Client: The target is phage minor tail protein G from Providencia, with this sequence: MFLKKKEIKIGEEVIILSELTALQRAEYFELLVHQDSELENLKGHALGAKANRHGVEQLTWIVSRSIWNTDRNRDIETIYQEILDNWGDSALKAAFDTASKLSGMSNDSDPSEKEGQEAQEPESLEK

The starting design is a 64-residue minibinder: EEEEEEEEERVIRMFEILIRILKDKGDDEKLKRQREIIEALFESGATYSVIMATIHSPLILVLQ

Structure prediction before any mutation:
Amino acid sequence: MFLKKKEIKIGEEVIILSELTALQRAEYFELLVHQDSELENLKGHALGAKANRHGVEQLTWIVSRSIWNTDRNRDIETIYQEILDNWGDSALKAAFDTASKLSGMSNDSDPSEKEGQEAQEPESLEK
Amino acid sequence: EEEEEEEEERVIRMFEILIRILKDKGDDEKLKRQREIIEALFESGATYSVIMATIHSPLILVLQ
Repeated sequence: MFLKKKEIKIGEEVIILSELTALQRAEYFELLVHQDSELENLKGHALGAKANRHGVEQLTWIVSRSIWNTDRNRDIETIYQEILDNWGDSALKAAFDTASKLSGMSNDSDPSEKEGQEAQEPESLEK
Repeated sequence: EEEEEEEEERVIRMFEILIRILKDKGDDEKLKRQREIIEALFESGATYSVIMATIHSPLILVLQ
């Protein structure tokens, strides 16, 4: 068993997240395909409502498995429901980003990311 | 009050990133459908987290 782990802090709580297994990544893709099929005939408000629910479920699915991999004695559905019912958006995003990065599921660098190296004003005008 | 304008700029920038990514994939039919889904998410008031997850979805990025 060789899964990467990382601690993150959410508010005052420390959460341990783990890499997803290869099987779990395959299961996640199966979830994505299934949910996409549910959108097939939807438009407008119905499309937005269901896609929004799917997005929350996708984030929660990844985070719940990531947490569960650190303690497989816990019930996965209990972890999943706890996150759905109790986690705010920022907490869910932070955990999802970490779990995805550990699992090799992050995309590459955001191309709009700015490099924060400001050129110094090298010339002093005090002379 | 100025914070509302900054958040709107972030939403617009995120949407522009989405369009660029979808155009770069080159699958016109999937691009149109995914664009429709993202636009519907914006209109439904989805959070930034949900929209970003949809934009970066492995299903979109791993075209078969």

What is the site like?

Consultant: It is mostly helical. The target offers hydrophobic side chains such as Phe29, Leu32, Leu47 and Phe96, alongside polar Asn52 and Gln58 and charged Asp89 and Lys93. Nothing here is measured in a lab: structures and outcomes alike are computed predictions.

Client: Does A53N make the binder–target association less stable?

Consultant: No, predicted stability is about the same. Neither alanine nor the polar asparagine at this helix 3 position gives the binder a reliable placement, so there are no contacts to compare. The starting sequence remains the working design.

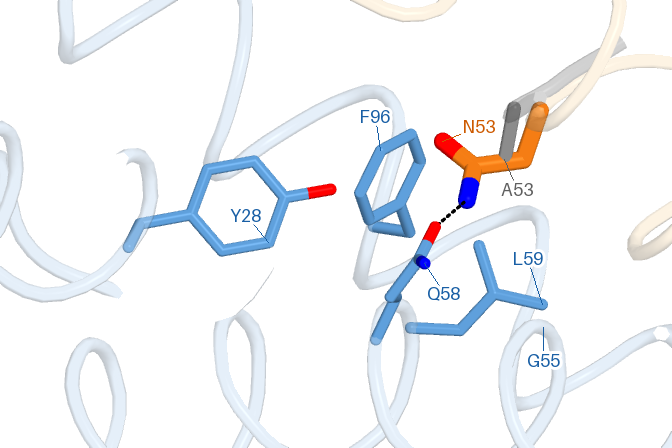
A53N with target Tyr28, Gly55, Gln58, Leu59 and Phe96, showing the old side chain in gray, the new one in orange and target residues in blue. Each close-up shows one of several predicted models, with close polar atoms joined by dashes; the text goes by what most predictions agree on, which may be fewer bonds.

Client: Is it true that E8K with L59I would leave binding unaffected?

Consultant: No, predicted binding rises, and both substitutions enter the working design. The binder now has a defined placement, yet neither its Lys8 in helix 1 nor its Ile59 in helix 3 touches the target consistently. The contacts don't explain this gain.

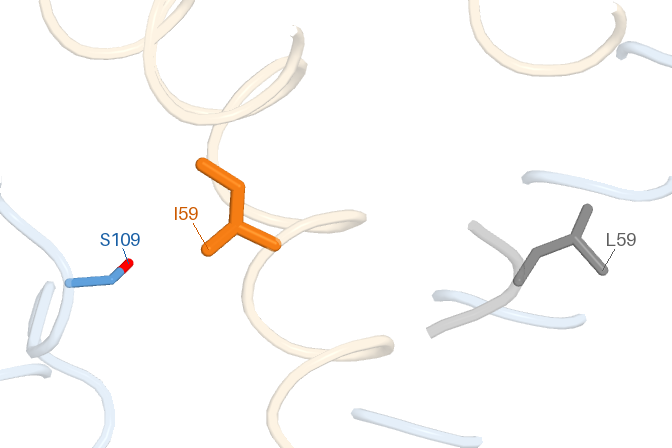
L59I near target Ser109, with the designs superimposed.

Client: Would H56R be a gain or a loss for binding?

Consultant: A predicted gain, and it is kept. In helix 3, the binder's His56 hydrogen-bonds to the backbone of target Met105, whereas Arg56 lies against target Phe96. Arginine's long chain and flat, charged tip suit an aromatic ring, which may outweigh the lost bond.

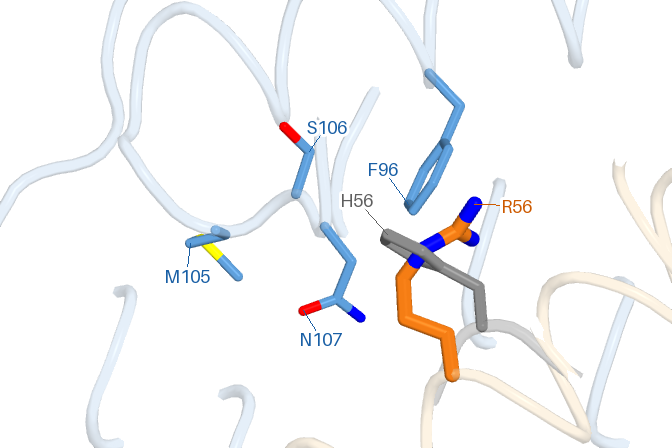
H56R with target Phe96, Met105, Ser106 and Asn107.

Client: What is the net effect of adding R33A to the working design?

Consultant: A large net loss in predicted binding, so the binder keeps Arg33. From helix 2, it hydrogen-bonds to the backbone of target Leu39 and Leu42 and rests on target Leu47. Alanine lacks both the reach and the side-chain donors, and the candidate has no dependable placement. That suggests this arginine is an anchor.

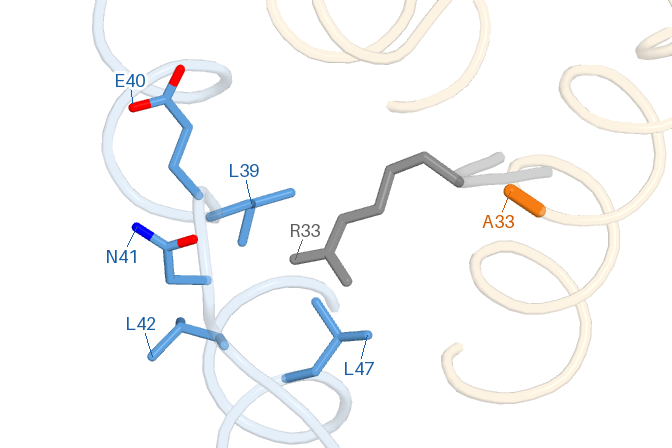
R33A with target Leu39, Leu42 and Leu47, with the designs superimposed.

Client: Does L41A with A53S make the association less stable?

Consultant: No, the modelled association becomes more stable, and both carry forward. In helix 2, binder Leu41 presses against target Ala51 and Asn52, while Ala41 only grazes them and Gly48. Binder Ser53 keeps alanine's contact with target Leu59, adds Gly55 and hydrogen-bonds to Gln58. Elsewhere, binder Ile37 reaches target Leu39, and binder Ser49 reaches target Lys93. Less bulk and a new bond may let the helices settle closer, but neither substitution can take sole credit.

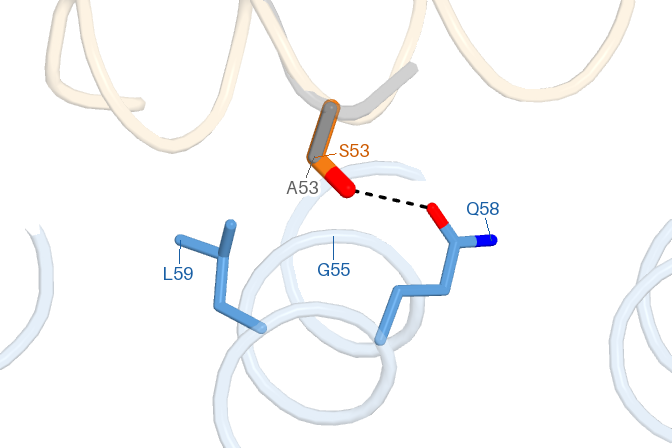
A53S with target Gly55, Gln58 and Leu59.

Client: Is it true that E16Q with S57G would leave binding unaffected?

Consultant: No, binding is expected to drop, and neither is kept. Binder position 16, in helix 1, has no lasting target contact either way. In helix 3, binder Ser57 brushes target Leu32 and Gln58, while Gly57 brushes only Leu32. Glycine may also loosen the helix, though this pair alone cannot assign the loss.

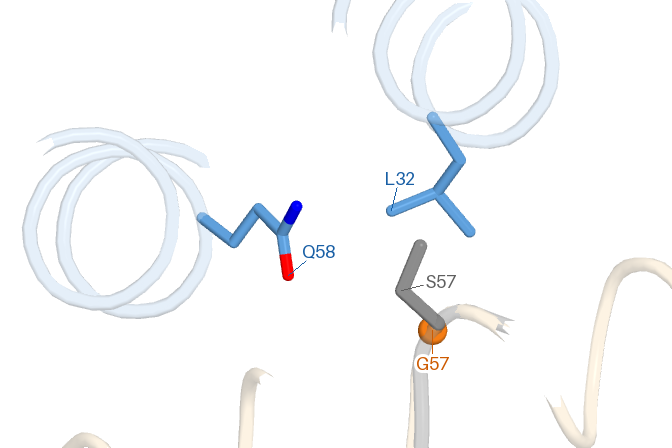
S57G with target Leu32 and Gln58.

Client: Would E7R with K30N be a gain or a loss?

Consultant: A large predicted loss, so both are dropped. Binder Glu7, in helix 1, lies against target Lys93 and forms a salt bridge with it, while binder Lys30, in helix 2, skims target Asp36. The candidate cannot be placed with confidence. Arginine would plausibly repel Lys93, but losing a positive charge near Asp36 could contribute too.

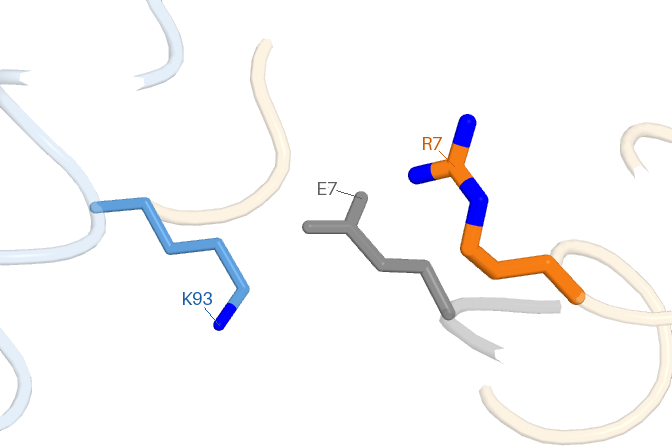
E7R beside target Lys93, with the designs superimposed.

Client: What is the net effect of S57G alone?

Consultant: A net loss in computed binding, so this substitution is harmful even without E16Q. The light touch on target Gln58 disappears again, leaving Leu32, and binder Met14 loses target Asp108. Since serine's contacts are faint, added helix flexibility may be part of the cost. The binder keeps Ser57.

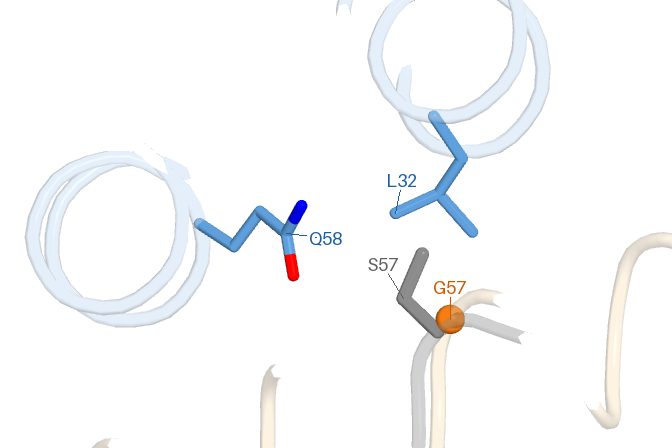
S57G beside target Leu32 and Gln58.

Client: Does I37A with T47K make the association less stable?

Consultant: Yes, far less stable in the prediction, and neither is adopted. Binder Ile37, in helix 2, nestles against target Leu39 and Leu47, and the binder's loop residue Thr47 touches and hydrogen-bonds to target Asp89. The candidate has no trustworthy placement. Alanine removes hydrophobic surface, and lysine, despite its complementary charge, may be too long to replace threonine's bond. Either could be responsible.

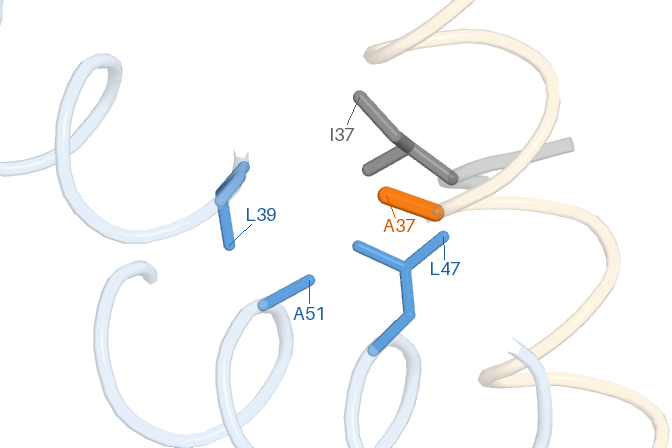
I37A with target Leu39, Leu47 and Ala51.

Client: Is it true that I17R with S49R would leave binding unaffected?

Consultant: No, predicted binding falls sharply, so the working design stands. In helix 1, binder Ile17 rests against target Asp108, which Arg17 hardly reaches. In helix 3, binder Arg49 keeps serine's contact with target Lys93 and adds Ser90 and a salt bridge to Asp89, but binder Val50 loses target Asn52. The bulky arginines may disturb the fit by more than a salt bridge repays.

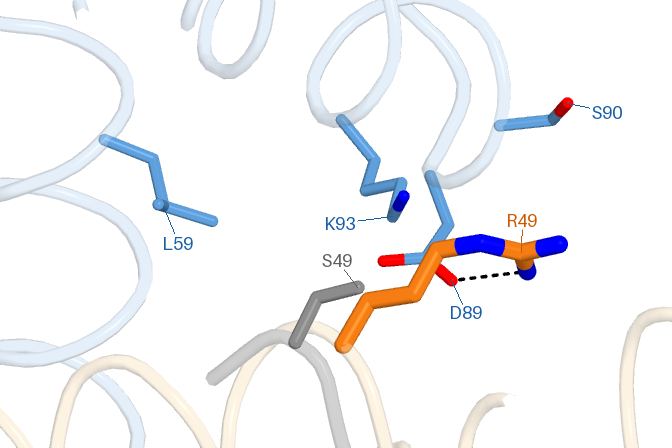
S49R with target Leu59, Asp89, Ser90 and Lys93.

Client: Would R56Y be a gain or a loss?

Consultant: A large loss in modelled binding. Binder Arg56 sits against target Phe96, whereas with tyrosine the binder has no convincing placement. Both histidine and tyrosine fare worse than arginine, suggesting that flexible reach or positive charge matters more here than a ring. Arginine stays.

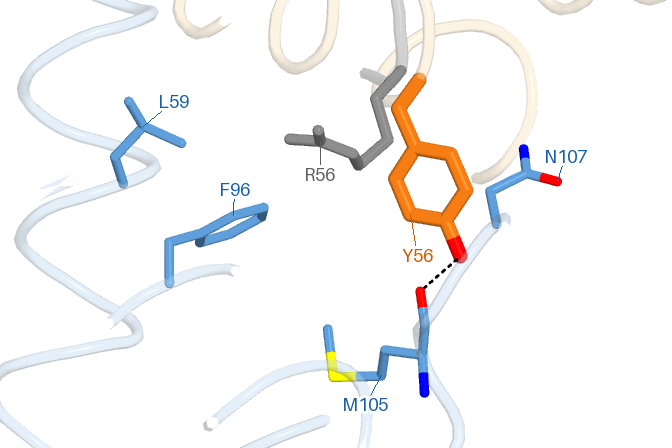
R56Y with target Leu59, Phe96, Met105 and Asn107.

Client: What is the net effect of T54V with V62A?

Consultant: A predicted net gain, and both helix 3 substitutions join the working design. Binder Val54, like threonine, only grazes target Ala51, Gly55 and Gln58, and binder position 62 has no persistent contact before or after. Elsewhere, binder Ser44 gains a hydrogen bond to the backbone of target Gly48, while binder Met14 loses target Asp108. A subtle repositioning may help, but the substituted residues' own contacts don't explain it.

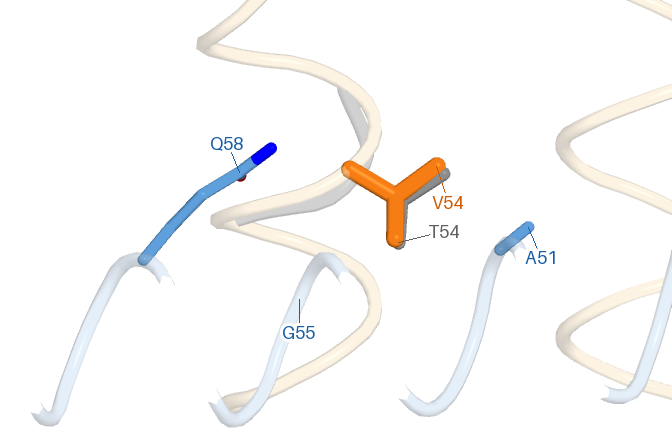
T54V with target Ala51, Gly55 and Gln58.

Client: Does E7M with V50L make the association less stable?

Consultant: Yes, it is predicted to be much less stable, and both are set aside. Binder Met7 still touches target Lys93 but cannot form the salt bridge. In helix 3, binder Leu50 meets target Asn52, Gly55 and Val56, as valine does, yet the binder shifts. Its Ala41 backbone gains a hydrogen bond to target Asn52, while its Ser44 loses the bond to target Gly48. Its Thr47 and Ser49 also lose their packing against target Asp89 and Lys93, respectively. Lost charge, extra bulk or both could be the cause.

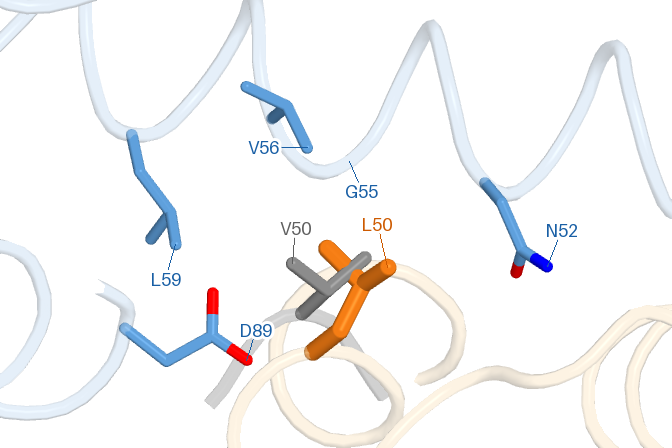
V50L with target Asn52, Gly55, Val56, Leu59 and Asp89.

Client: Is it true that V54A with I60L would leave binding unaffected?

Consultant: No, computed binding drops, so neither is retained. Binder Ala54 keeps only target Gln58 among valine's light contacts. Further along helix 3, binder Ile60 fits against target Tyr28, Phe29 and Leu32, but Leu60 meets only Leu32. Binder Ser49 also loses target Lys93. Isoleucine's branching may suit the aromatic patch better, although the smaller alanine could share the blame.

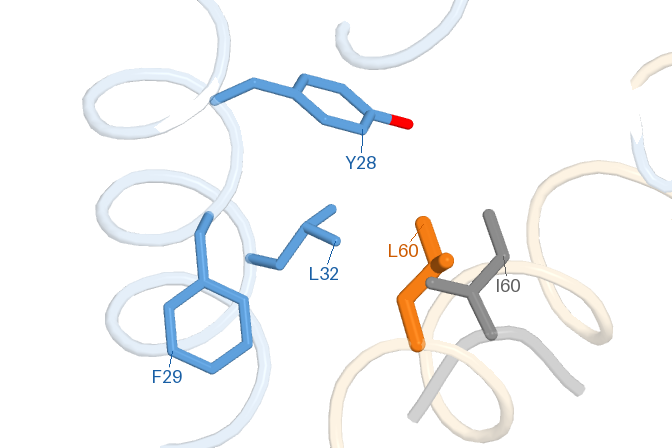
I60L with target Tyr28, Phe29 and Leu32.

Client: Would I12E be a gain or a loss?

Consultant: Neither one, according to the prediction. This helix 1 position of the binder makes no regular target contact as isoleucine or glutamate, probably explaining why a new charge matters so little. The working design keeps isoleucine.

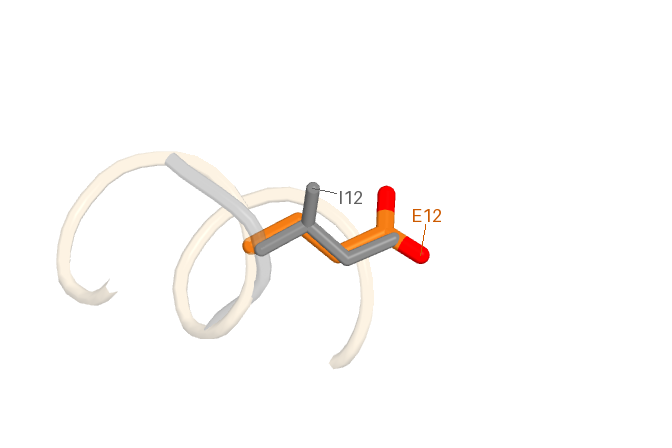
I12E, with no target residue close enough to be drawn.

Client: What is the net effect of M14L with S44A?

Consultant: Essentially no net effect on predicted binding, and neither carries forward. Binder position 14, in helix 1, has no sustained contact either way. In helix 2, binder Ala44 loses serine's hydrogen bond to the backbone of target Gly48, but still touches that residue and bonds to target Asn52 through its own backbone. The serine hydroxyl therefore looks dispensable, at least in this pairing.

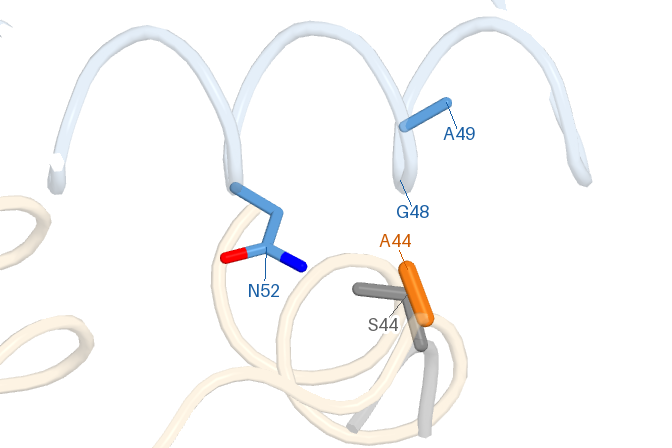
S44A with target Gly48, Ala49 and Asn52.

Client: Does R10K with Q34G make the association less stable?

Consultant: Yes, the modelled association is far less stable, and the pair is rejected. Binder Arg10, in helix 1, sits near the like charge of target Lys93, and binder Gln34 skims target Asp36. The candidate has no reliable placement, which such modest contacts don't explain. Glycine might weaken helix 2 beside the binder's Arg33, but R10K cannot be excluded.

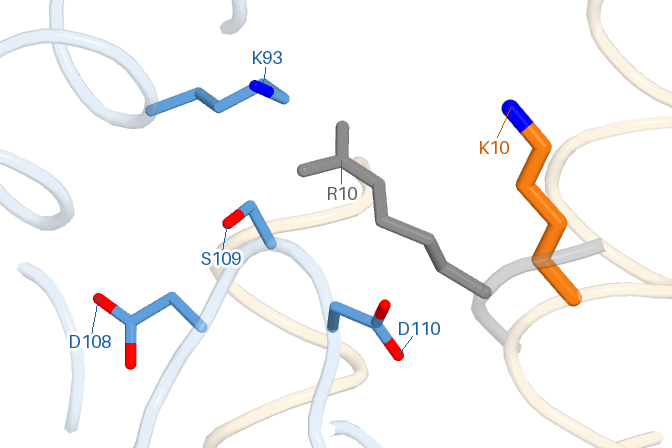
R10K with target Lys93, Asp108, Ser109 and Asp110, with the designs superimposed.

Client: Which design comes out best overall?

Consultant: The one carrying E8K, L41A, A53S, T54V, H56R, L59I and V62A. Its predicted binding is far better than the start's, and its interface is modelled with confidence.

Its sequence is: EEEEEEEKERVIRMFEILIRILKDKGDDEKLKRQREIIEAAFESGATYSVIMSVIRSPIILALQ

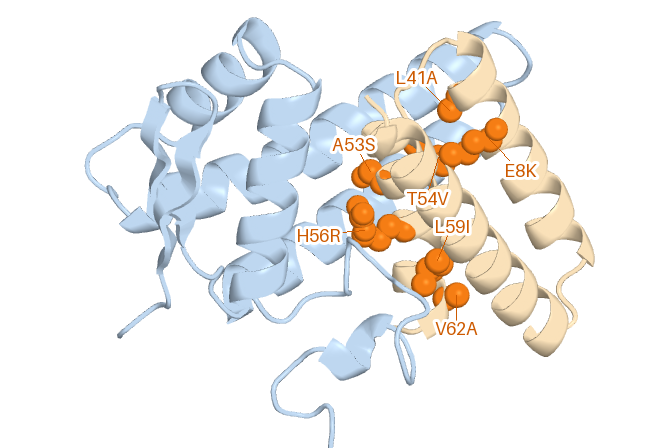
The whole final complex, with the target pale blue, the binder pale orange and side chains that differ from the start as orange spheres.

Client: So what does this target want from a binder?

Consultant: The predictions most clearly favor two binder arginines: Arg33 bonding to the backbone of target Leu39 and Leu42, and Arg56 lying against target Phe96. Single substitutions support both, as well as serine over glycine at binder position 57.

Paired substitutions give less certain support for the rest. They favor branched hydrophobic side chains on the binder: Ile37 against target Leu39 and Leu47, Val50 against target Asn52, Gly55 and Val56, and Ile60 against target Tyr28, Phe29 and Leu32. Binder Leu61 extends that last patch, though no candidate tests it. Among polar contacts, they favor an acidic Glu7 facing target Lys93, and short hydroxyl side chains, Thr47 and Ser53, bonding to target Asp89 and Gln58. Compact Ala41 and Val54 on the binder appear to suit the target helix around Ala51.

On the binder, the predictions argue against trimming Arg33 to alanine, placing a ring at position 56 or putting glycine in the contact helices. More tentatively, they disfavor extra bulk at positions 47, 49 and 50, even when it brings a complementary charge.